# Substitutions in a minibinder against the flagellar protein FlgN

The starting design was a 66-residue minibinder, two helices joined by a loop, that lay across the helices of the flagellar biosynthesis protein FlgN from Eubacteriales. Nothing here was measured; every structure and effect on binding was predicted.

Target sequence: METRDGTMEQTLTMEQALAAEFLSFLDRYLSFYRDFLALEKEKYDDIAKGRIDRMDGHVKKEEAFLLRSRGLEQERDRLAARAGNSRVTFRELIPQFGPLQGQAQQIYDELSRVLLDLKEMNIRCNYLTQLRLHRIRSGIKKMENQPELQKQYNEKAREGQDRKGFLSKKV

Starting design: MDDEELEEAVREFYKKEKFVYREFFGQDDDGFPIFNSKMYKAIEKILKPQMILLKVLKKEYKKLIQ

Folding the sequences together gives this model.
Amino acid sequence: METRDGTMEQTLTMEQALAAEFLSFLDRYLSFYRDFLALEKEKYDDIAKGRIDRMDGHVKKEEAFLLRSRGLEQERDRLAARAGNSRVTFRELIPQFGPLQGQAQQIYDELSRVLLDLKEMNIRCNYLTQLRLHRIRSGIKKMENQPELQKQYNEKAREGQDRKGFLSKKV
Amino acid sequence: MDDEELEEAVREFYKKEKFVYREFFGQDDDGFPIFNSKMYKAIEKILKPQMILLKVLKKEYKKLIQ
């Protein structure tokens, strides 16, 4: 039996043009999360190397990411509804791509790996930020309790920033 | 801190945040991605506290160099 009359054909595969449109969207969806993973990796590196001036930029980029993710999820939901599958998982949707299901499977596999890496990297960023905060606050507390150490530290920071040079010892 | 200490701390932090990261990953009870989850809400719950921590980190660092 080639198909289970109409009903199974409609639930098994989507129209070829819609499947292609949906795959194009899935590519954009995957690319979006790859970009987010790249951002989280940059954030980790910047935190680890003490690039504090970049922190506002990361916050701004992540706020933009949140706005974009909401729009992408609305587009995802519209495509799923057009395919008659508004309540299925991505894994369950793959067979409905018919001849294109191999490509859908590949995107699913890559997305799963990206999301796992993203989760791990984000957790590492959060922990590293808290560790850096703890160490900075501990250093501030030591300086408050040891005025001579605080004086030495302030002198080193001033020398490292700017050499206004005390030239004019004309004398 | 060496890499082993960092990895252990990451695992401990993850245990505390597991339910939020489960929503972030958009998994069903069997651990497979679900397509119709509202991942943006889970991402927001994770990112907003981290954004605050990054701003605090910047402020504390500036105290050291003044």

The binder's first helix followed the target from Leu115 to Tyr127, and its loop lay against target Arg76 and Thr89 to Arg91. Its second helix ran from target Glu73 past Phe36 and Val59 to Ile140. Each variant was built from and compared with the reference, meaning the best design up to that point.

## Gln50Asn/Leu57Tyr

In the second helix, Gln50 hydrogen-bonded to target Lys43 and Asn122, while Leu57 touched target Ile52, Arg132 and Leu133. When Gln50Asn/Leu57Tyr was introduced, predicted binding held steady, and the reference stayed. The pose shifted, with Asn50 bonding to target Lys43, Thr129 and the Cys125 backbone, and Tyr57 reaching target Ile136. Losses along the first helix may have offset these gains.

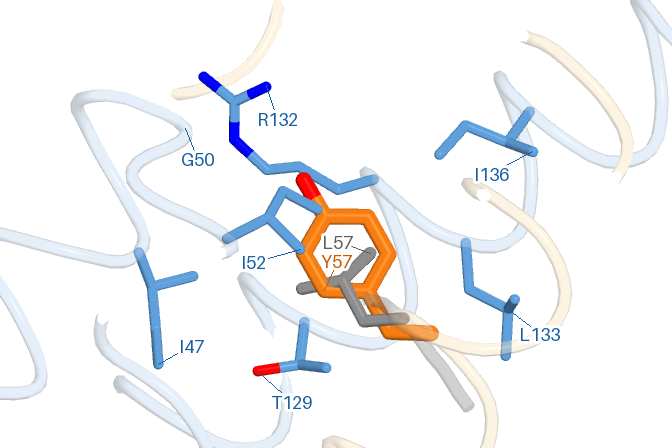
Leu57Tyr, with the old side chain gray, the new one orange, and target residues including Ile52, Thr129 and Ile136 blue. Dashes in these pictures mark polar contacts in a single prediction; only those that persist from model to model count as bonds in the text.

## Asn36Thr/Gln50Asn

Loop residue Asn36 only grazed target Arg76 and its surroundings, and Gln50 rested on target Asn126. With Asn36Thr/Gln50Asn in place, the binder was predicted to bind about the same, and the pair was not kept. Thr36 made a backbone hydrogen bond to target Arg76. Asn50 traded target Asn122 for Thr129, plausibly an even exchange of polar partners.

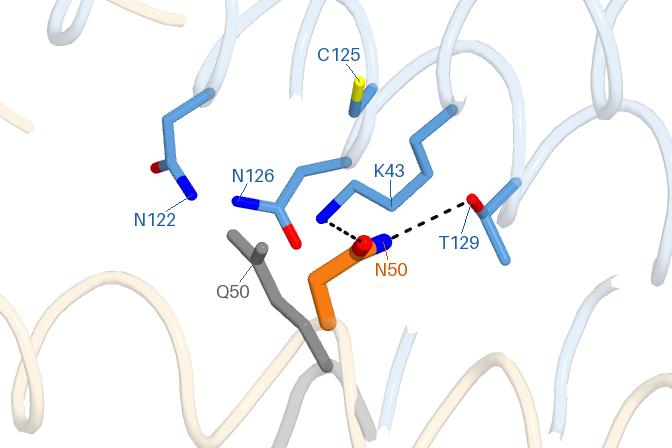
Gln50Asn among target Lys43, Asn122, Cys125, Asn126 and Thr129.

## Phe32Ile/Leu57Tyr

Binder Phe32 leaned on target Arg91, and Leu57 sat by target Ile52 and Leu133. With Phe32Ile/Leu57Tyr, the modelled hold on the target was essentially unchanged, so the reference stood. Ile32 added target Tyr108 and Tyr57 again reached target Ile136, but binder Pro33 and Ile34 lost contacts, perhaps cancelling any benefit.

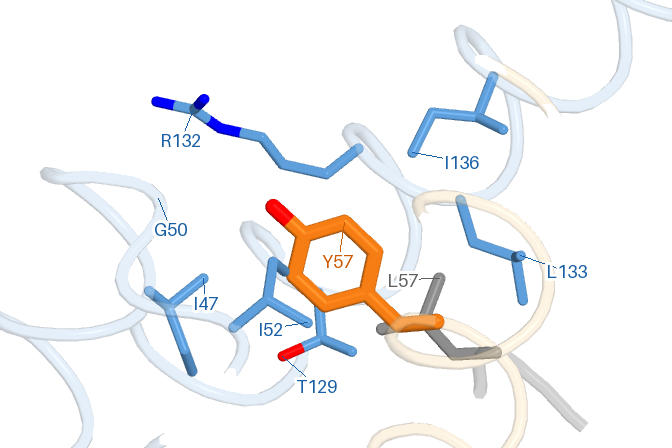
Leu57Tyr beside target Ile52, Arg132, Leu133 and Ile136.

## Asn36Thr/Met51Ile

Binder Asn36 made little contact, whereas Met51 spanned target Val59, Glu62 and Glu63. The Asn36Thr/Met51Ile variant was computed to bind about as strongly as the reference and was set aside. Thr36 again formed a backbone hydrogen bond to target Arg76, while the shorter Ile51 let go of target Glu63. These changes apparently mattered little or balanced out.

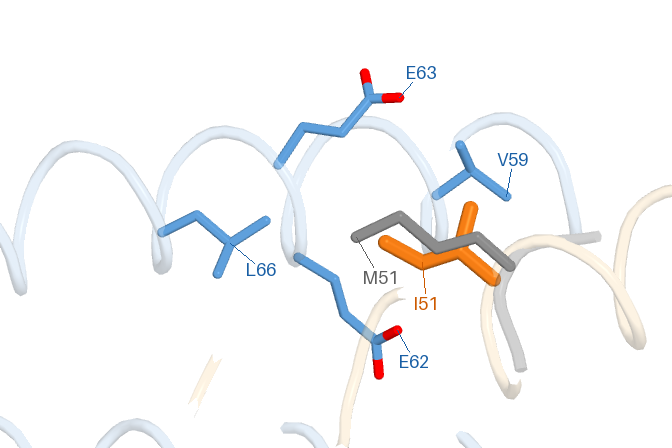
Met51Ile facing target Val59, Glu62, Glu63 and Leu66.

## Tyr14Arg/Leu54Phe

Tyr14, in the first helix, lay on target Lys119 and Ile123. Leu54, in the second, nestled among target Lys43, Ile47, Met55 and Val59. Tyr14Arg/Leu54Phe was a setback for predicted binding and was dropped. Arg14 found no lasting partner, and Phe54 exchanged target Val59 for Thr129. Replacing a ring with a positive charge near a lysine may have hurt, though the bulkier Phe54 could share the blame.

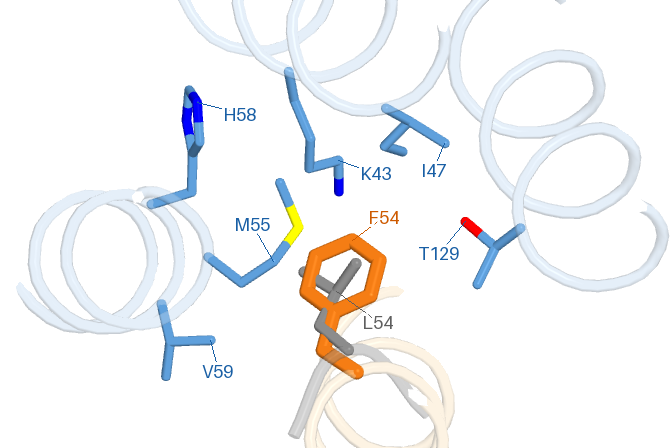
Leu54Phe among target Lys43, Ile47, Met55, Val59 and Thr129.

## Asp28Ile/Pro33Gly

Asp28, late in the first helix, had no stable contact, and loop residue Pro33 touched target Tyr108. When Asp28Ile/Pro33Gly was introduced, predicted binding improved, and this variant became the reference.

Ile28 settled against target Leu115 and Leu116, a nonpolar patch poorly suited to aspartate. Gly33 only brushed target Thr89, while binder Tyr21 gained a hydrogen bond to target Asn126. Covering the leucines and making the loop more flexible could both have helped, but neither substitution was tested alone.

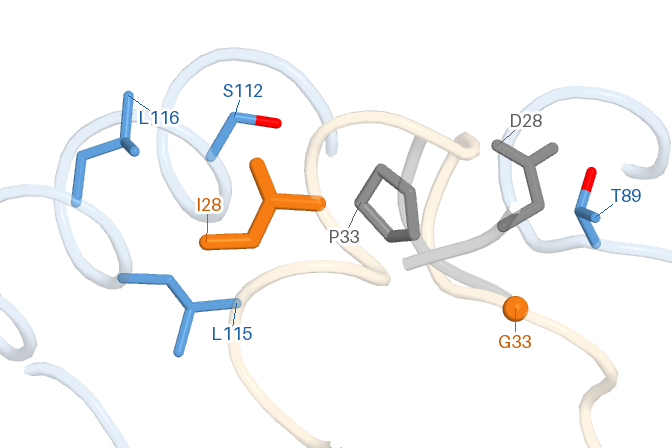
Asp28Ile/Pro33Gly near target Thr89, Ser112, Leu115 and Leu116, with the old binder laid onto the new pose.

## Ile28Arg/Leu47Tyr

Binder Ile28 now covered the two target leucines, and Leu47 touched target Phe36, Glu62 and Leu66. With Ile28Arg/Leu47Tyr, the modelled hold loosened, and the pair was discarded. Arg28 made no steady contact, and Tyr47 kept target Phe36 but turned toward Glu40 and Asn122. This fits a preference for a nonpolar residue at binder position 28, although the larger tyrosine may also have disturbed the fit.

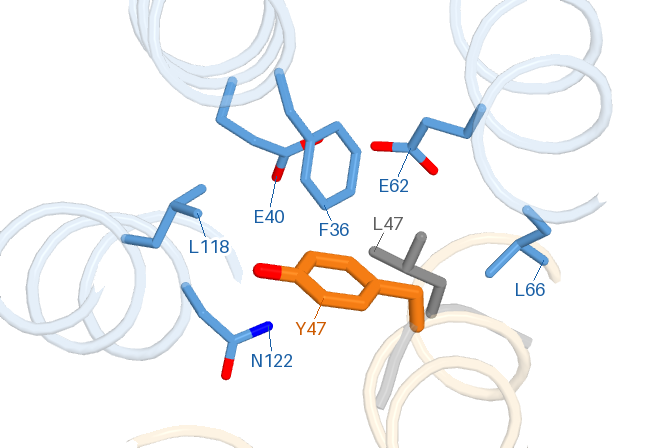
Leu47Tyr among target Phe36, Glu40, Glu62, Leu66 and Asn122.

## Phe35Asn/Met39Leu

Loop residue Phe35 contacted target Phe22, Arg76, Phe90 and Leu93, and Met39, early in the second helix, lay on target Glu73. With Phe35Asn/Met39Leu in place, the binder was expected to bind much as before, and neither change was kept. Asn35 bonded to the backbone of target Asn85, and Leu39 reached target Tyr33 and Leu115. The new contacts may have compensated for the lost ring.

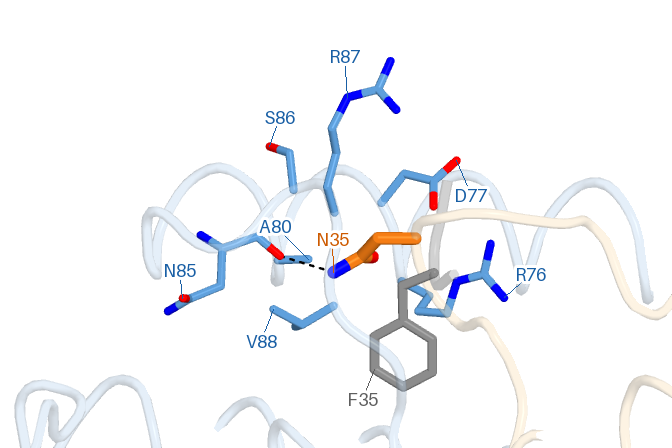
Phe35Asn beside target Arg76, Asn85 and Ser86.

## Phe24Tyr/Gly31Ser

Binder Phe24 touched target Tyr33 and Leu115, while Gly31 paired its backbone with that of target Phe90 and Arg91. The Phe24Tyr/Gly31Ser variant was computed to bind more weakly than the reference and was dropped. Tyr24 had no stable contact, and Ser31 lost the pairing. The loop may need a backbone shape that glycine adopts easily, or the tyrosine hydroxyl may have fitted poorly.

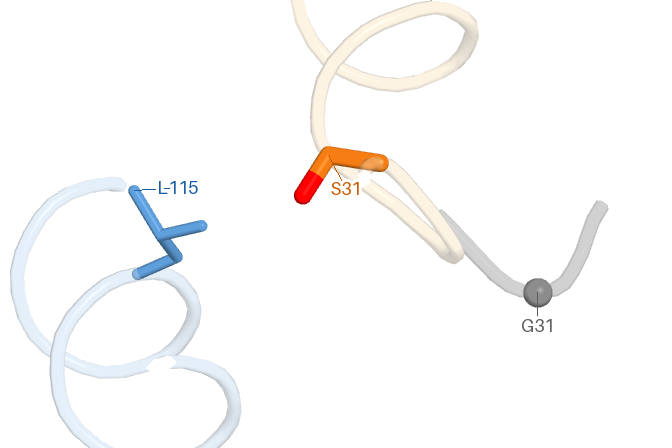
Gly31Ser near target Leu115, with the old binder laid onto the new pose.

## Gly31Asp/Val56Phe

Binder Gly31 made the same backbone pairing, and Val56 rested on target Leu133. Gly31Asp/Val56Phe was a setback for predicted binding and was not retained. Phe56 still touched that leucine, but Asp31 merely skimmed target Thr89 and Phe90. Both replacements of the glycine had broken the pairing, making its loss the likelier cause.

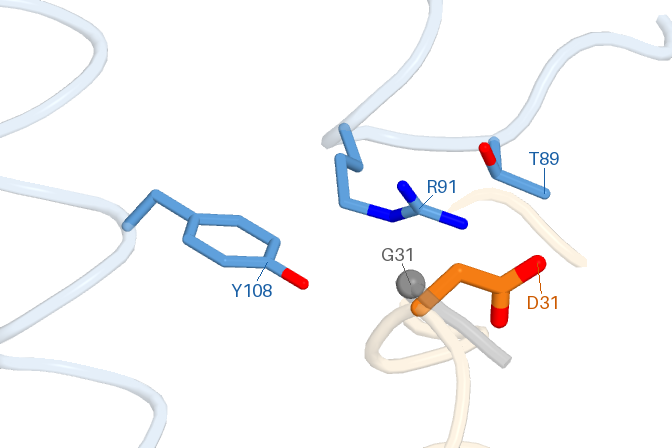
Gly31Asp near target Thr89, Arg91 and Tyr108.

## Phe25Asp/Met39Leu

Phe25, in the first helix, lay on target Leu118 and Lys119, and Met39 on target Glu73. When Phe25Asp/Met39Leu was introduced, predicted binding improved greatly, and this variant became the reference.

Asp25 formed a salt bridge with target Lys119, and Leu39 packed against target Tyr33 and Leu115. Charge pairing and nonpolar packing probably outweighed the loss of binder Phe35's contacts with target Phe22 and Phe90. Met39Leu had only tied when combined with Phe35Asn, which hints at a role for Asp25, but Asn35 could have masked a benefit from the leucine.

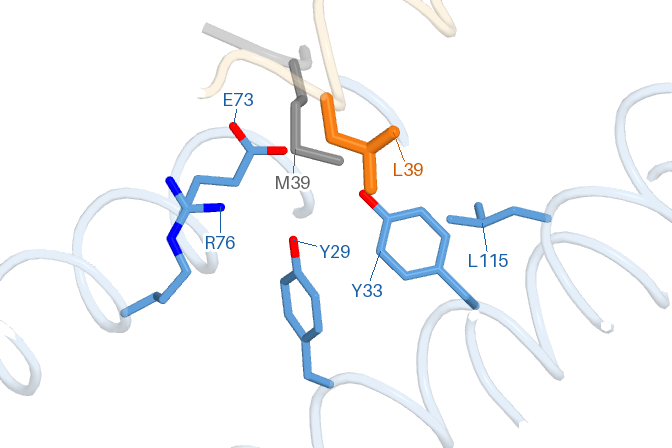
Met39Leu among target Tyr29, Tyr33, Glu73, Arg76 and Leu115.

## Phe35Gly/Ile65Met

Binder Phe35 now touched target Ser86, and Ile65, near the chain's end, had no regular partner. With Phe35Gly/Ile65Met, the modelled hold loosened, so the reference stood. Gly35 made a backbone hydrogen bond to target Asp77, but binder Gly31, Phe32 and Ile34 lost backbone bonds. A glycine here may have left the loop too mobile.

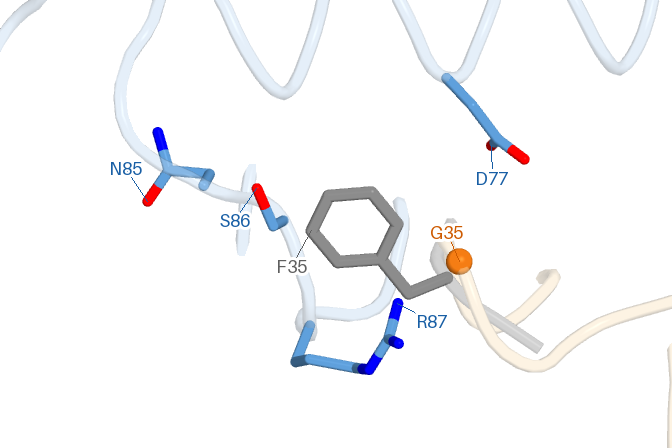
Phe35Gly beside target Asp77, Asn85, Ser86 and Arg87.

## Tyr14Arg/Tyr40Asp

Binder Tyr14 hydrogen-bonded to target Lys119, and Tyr40 lay across target Ser69, Arg70 and Glu73. The Tyr14Arg/Tyr40Asp variant was computed to bind more weakly than the reference and was discarded. Arg14 swung to target Gln130, and Asp40 placed a negative charge near target Glu73. Repulsion and lost aromatic packing were both plausible costs.

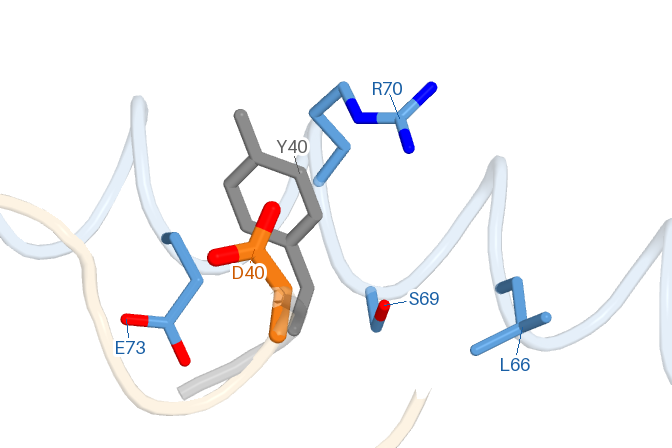
Tyr40Asp facing target Leu66, Ser69, Arg70 and Glu73.

## Tyr21His/Gln50Asn

Binder Tyr21 hydrogen-bonded to target Asn122 and Asn126, and Gln50 now to target Thr129. With Tyr21His/Gln50Asn in place, the binder was predicted to bind worse, and the pair was dropped. Asn50 added bonds to target Lys43 and Asn126, but His21 lost the tyrosine's bonds, probably because it was too short to reach.

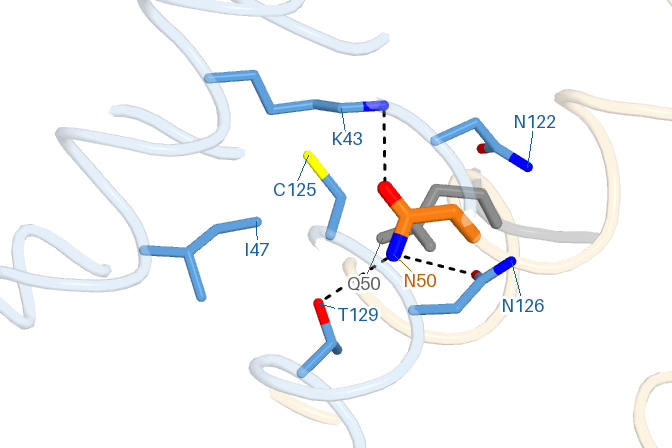
Gln50Asn among target Lys43, Cys125, Asn126 and Thr129.

## Asp2Thr/Ile65Met

Asp2 and Ile65, at opposite ends of the binder, had no stable contact with the target. Asp2Thr/Ile65Met was a setback for predicted binding and was not kept. Neither new residue engaged the target. Binder Glu7 lost a salt bridge to target Arg124, but the contacts offer no direct explanation.

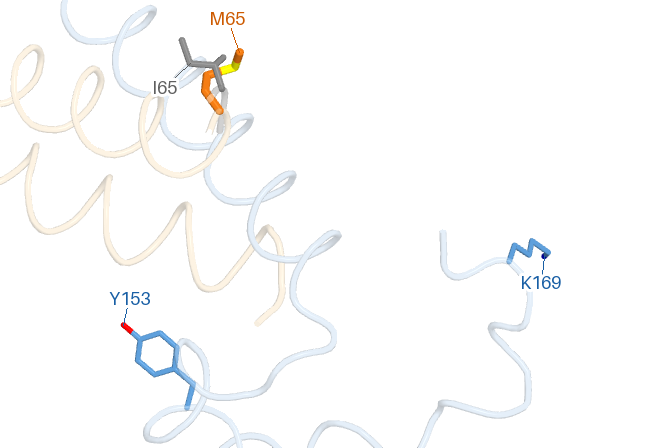
Ile65Met with target Tyr153 and Lys169.

## Gln50Asn/Met51Ile

Binder Gln50 touched target Cys125, Asn126 and Thr129, and Met51 covered target Val59, Glu62, Glu63 and Leu66. When Gln50Asn/Met51Ile was introduced, predicted binding declined, and the reference stayed. Asn50 gained hydrogen bonds, but Ile51 lost target Glu63 and Leu66, and the first helix shed contacts. Each substitution had appeared in neutral variants of the starting design, so the cost may depend on combining them or on the newer reference.

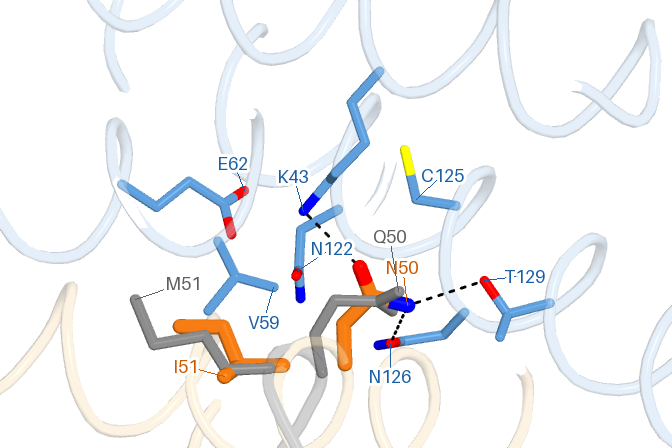
Gln50Asn/Met51Ile near target Lys43, Val59, Glu62, Asn126 and Thr129.

## Glu7Thr/Leu57Phe

Binder Glu7 formed a salt bridge with target Arg124 despite lying near Glu120, and Leu57 touched target Ile52, Arg132, Leu133 and Ile136. With Glu7Thr/Leu57Phe in place, the binder was expected to bind less well, and the pair was set aside. Phe57 left target Leu133 for Ile47 and Thr129, while Thr7 hardly reached target Arg124. The missing salt bridge may have contributed, as may binder Tyr14's separation from target Lys119.

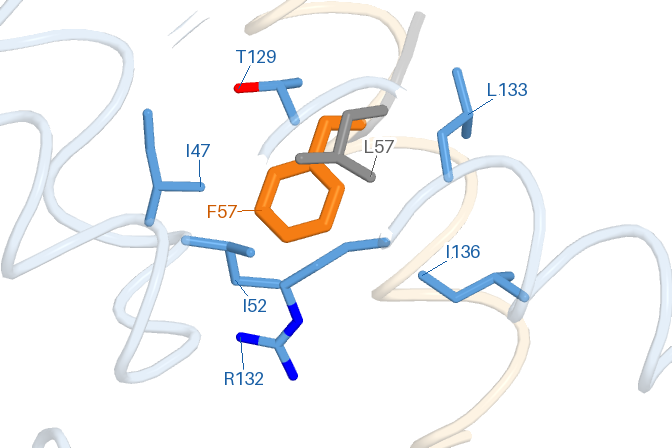
Leu57Phe among target Ile47, Ile52, Thr129, Leu133 and Ile136.

## Tyr40Gly/Lys58Ile

Binder Tyr40 covered target Ser69, Arg70 and Glu73, and Lys58 made a salt bridge with target Asp56. With Tyr40Gly/Lys58Ile, the modelled hold loosened, and the pair was dropped. Gly40 kept only a backbone bond to target Glu73, and Ile58 touched target Met55 and Asp56 without pairing charges. Losing either the ring or the charge could explain the decline.

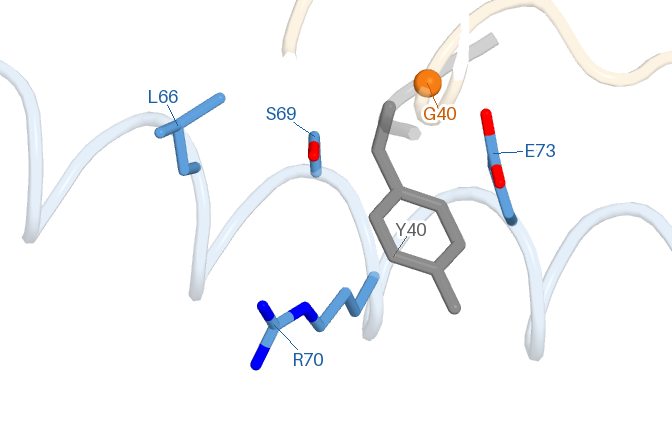
Tyr40Gly facing target Leu66, Ser69, Arg70 and Glu73.

## Phe25Asp/Asp28Ile/Pro33Gly/Met39Leu

The best design overall carried these four substitutions. It was predicted to bind far better than the starting design, and its interface was modelled with confidence.

Final design: MDDEELEEAVREFYKKEKFVYREFDGQIDDGFGIFNSKLYKAIEKILKPQMILLKVLKKEYKKLIQ

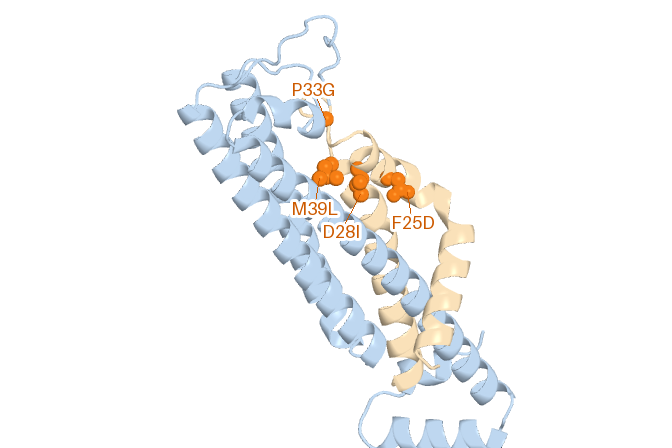
The final complex, with the target pale blue, the binder pale orange, and side chains that differ from the start as orange spheres.

## What the predictions favored

Along the first helix, the predictions favored side chains matched to the local chemistry: a nonpolar residue at position 28 against target Leu115 and Leu116, and an acid at 25 beside target Lys119. They also favored keeping Tyr14 on target Lys119 and Ile123, Tyr21 within reach of target Asn122 and Asn126, and Glu7 opposite target Arg124.

The preferred loop had glycines at 31 and 33 and paired its backbone with target Phe90 and Arg91, with binder Phe32 and Ile34 packing nearby. The preferred second helix placed leucine at 39 against target Tyr33 and Leu115, an aromatic ring at 40, and lysine at 58 opposite target Asp56. Binder Leu47, Met51, Leu54 and Leu57 formed its nonpolar face, where no variant with an added ring improved predicted binding.

The predictions argued against arginine at binder positions 14 or 28, replacing Gly31, glycine at 35 or 40, and an acid beside target Glu73. Extra hydrogen bonds from Asn50 never came with a predicted gain. Because all substitutions were made in pairs, these preferences for single positions remain inferences.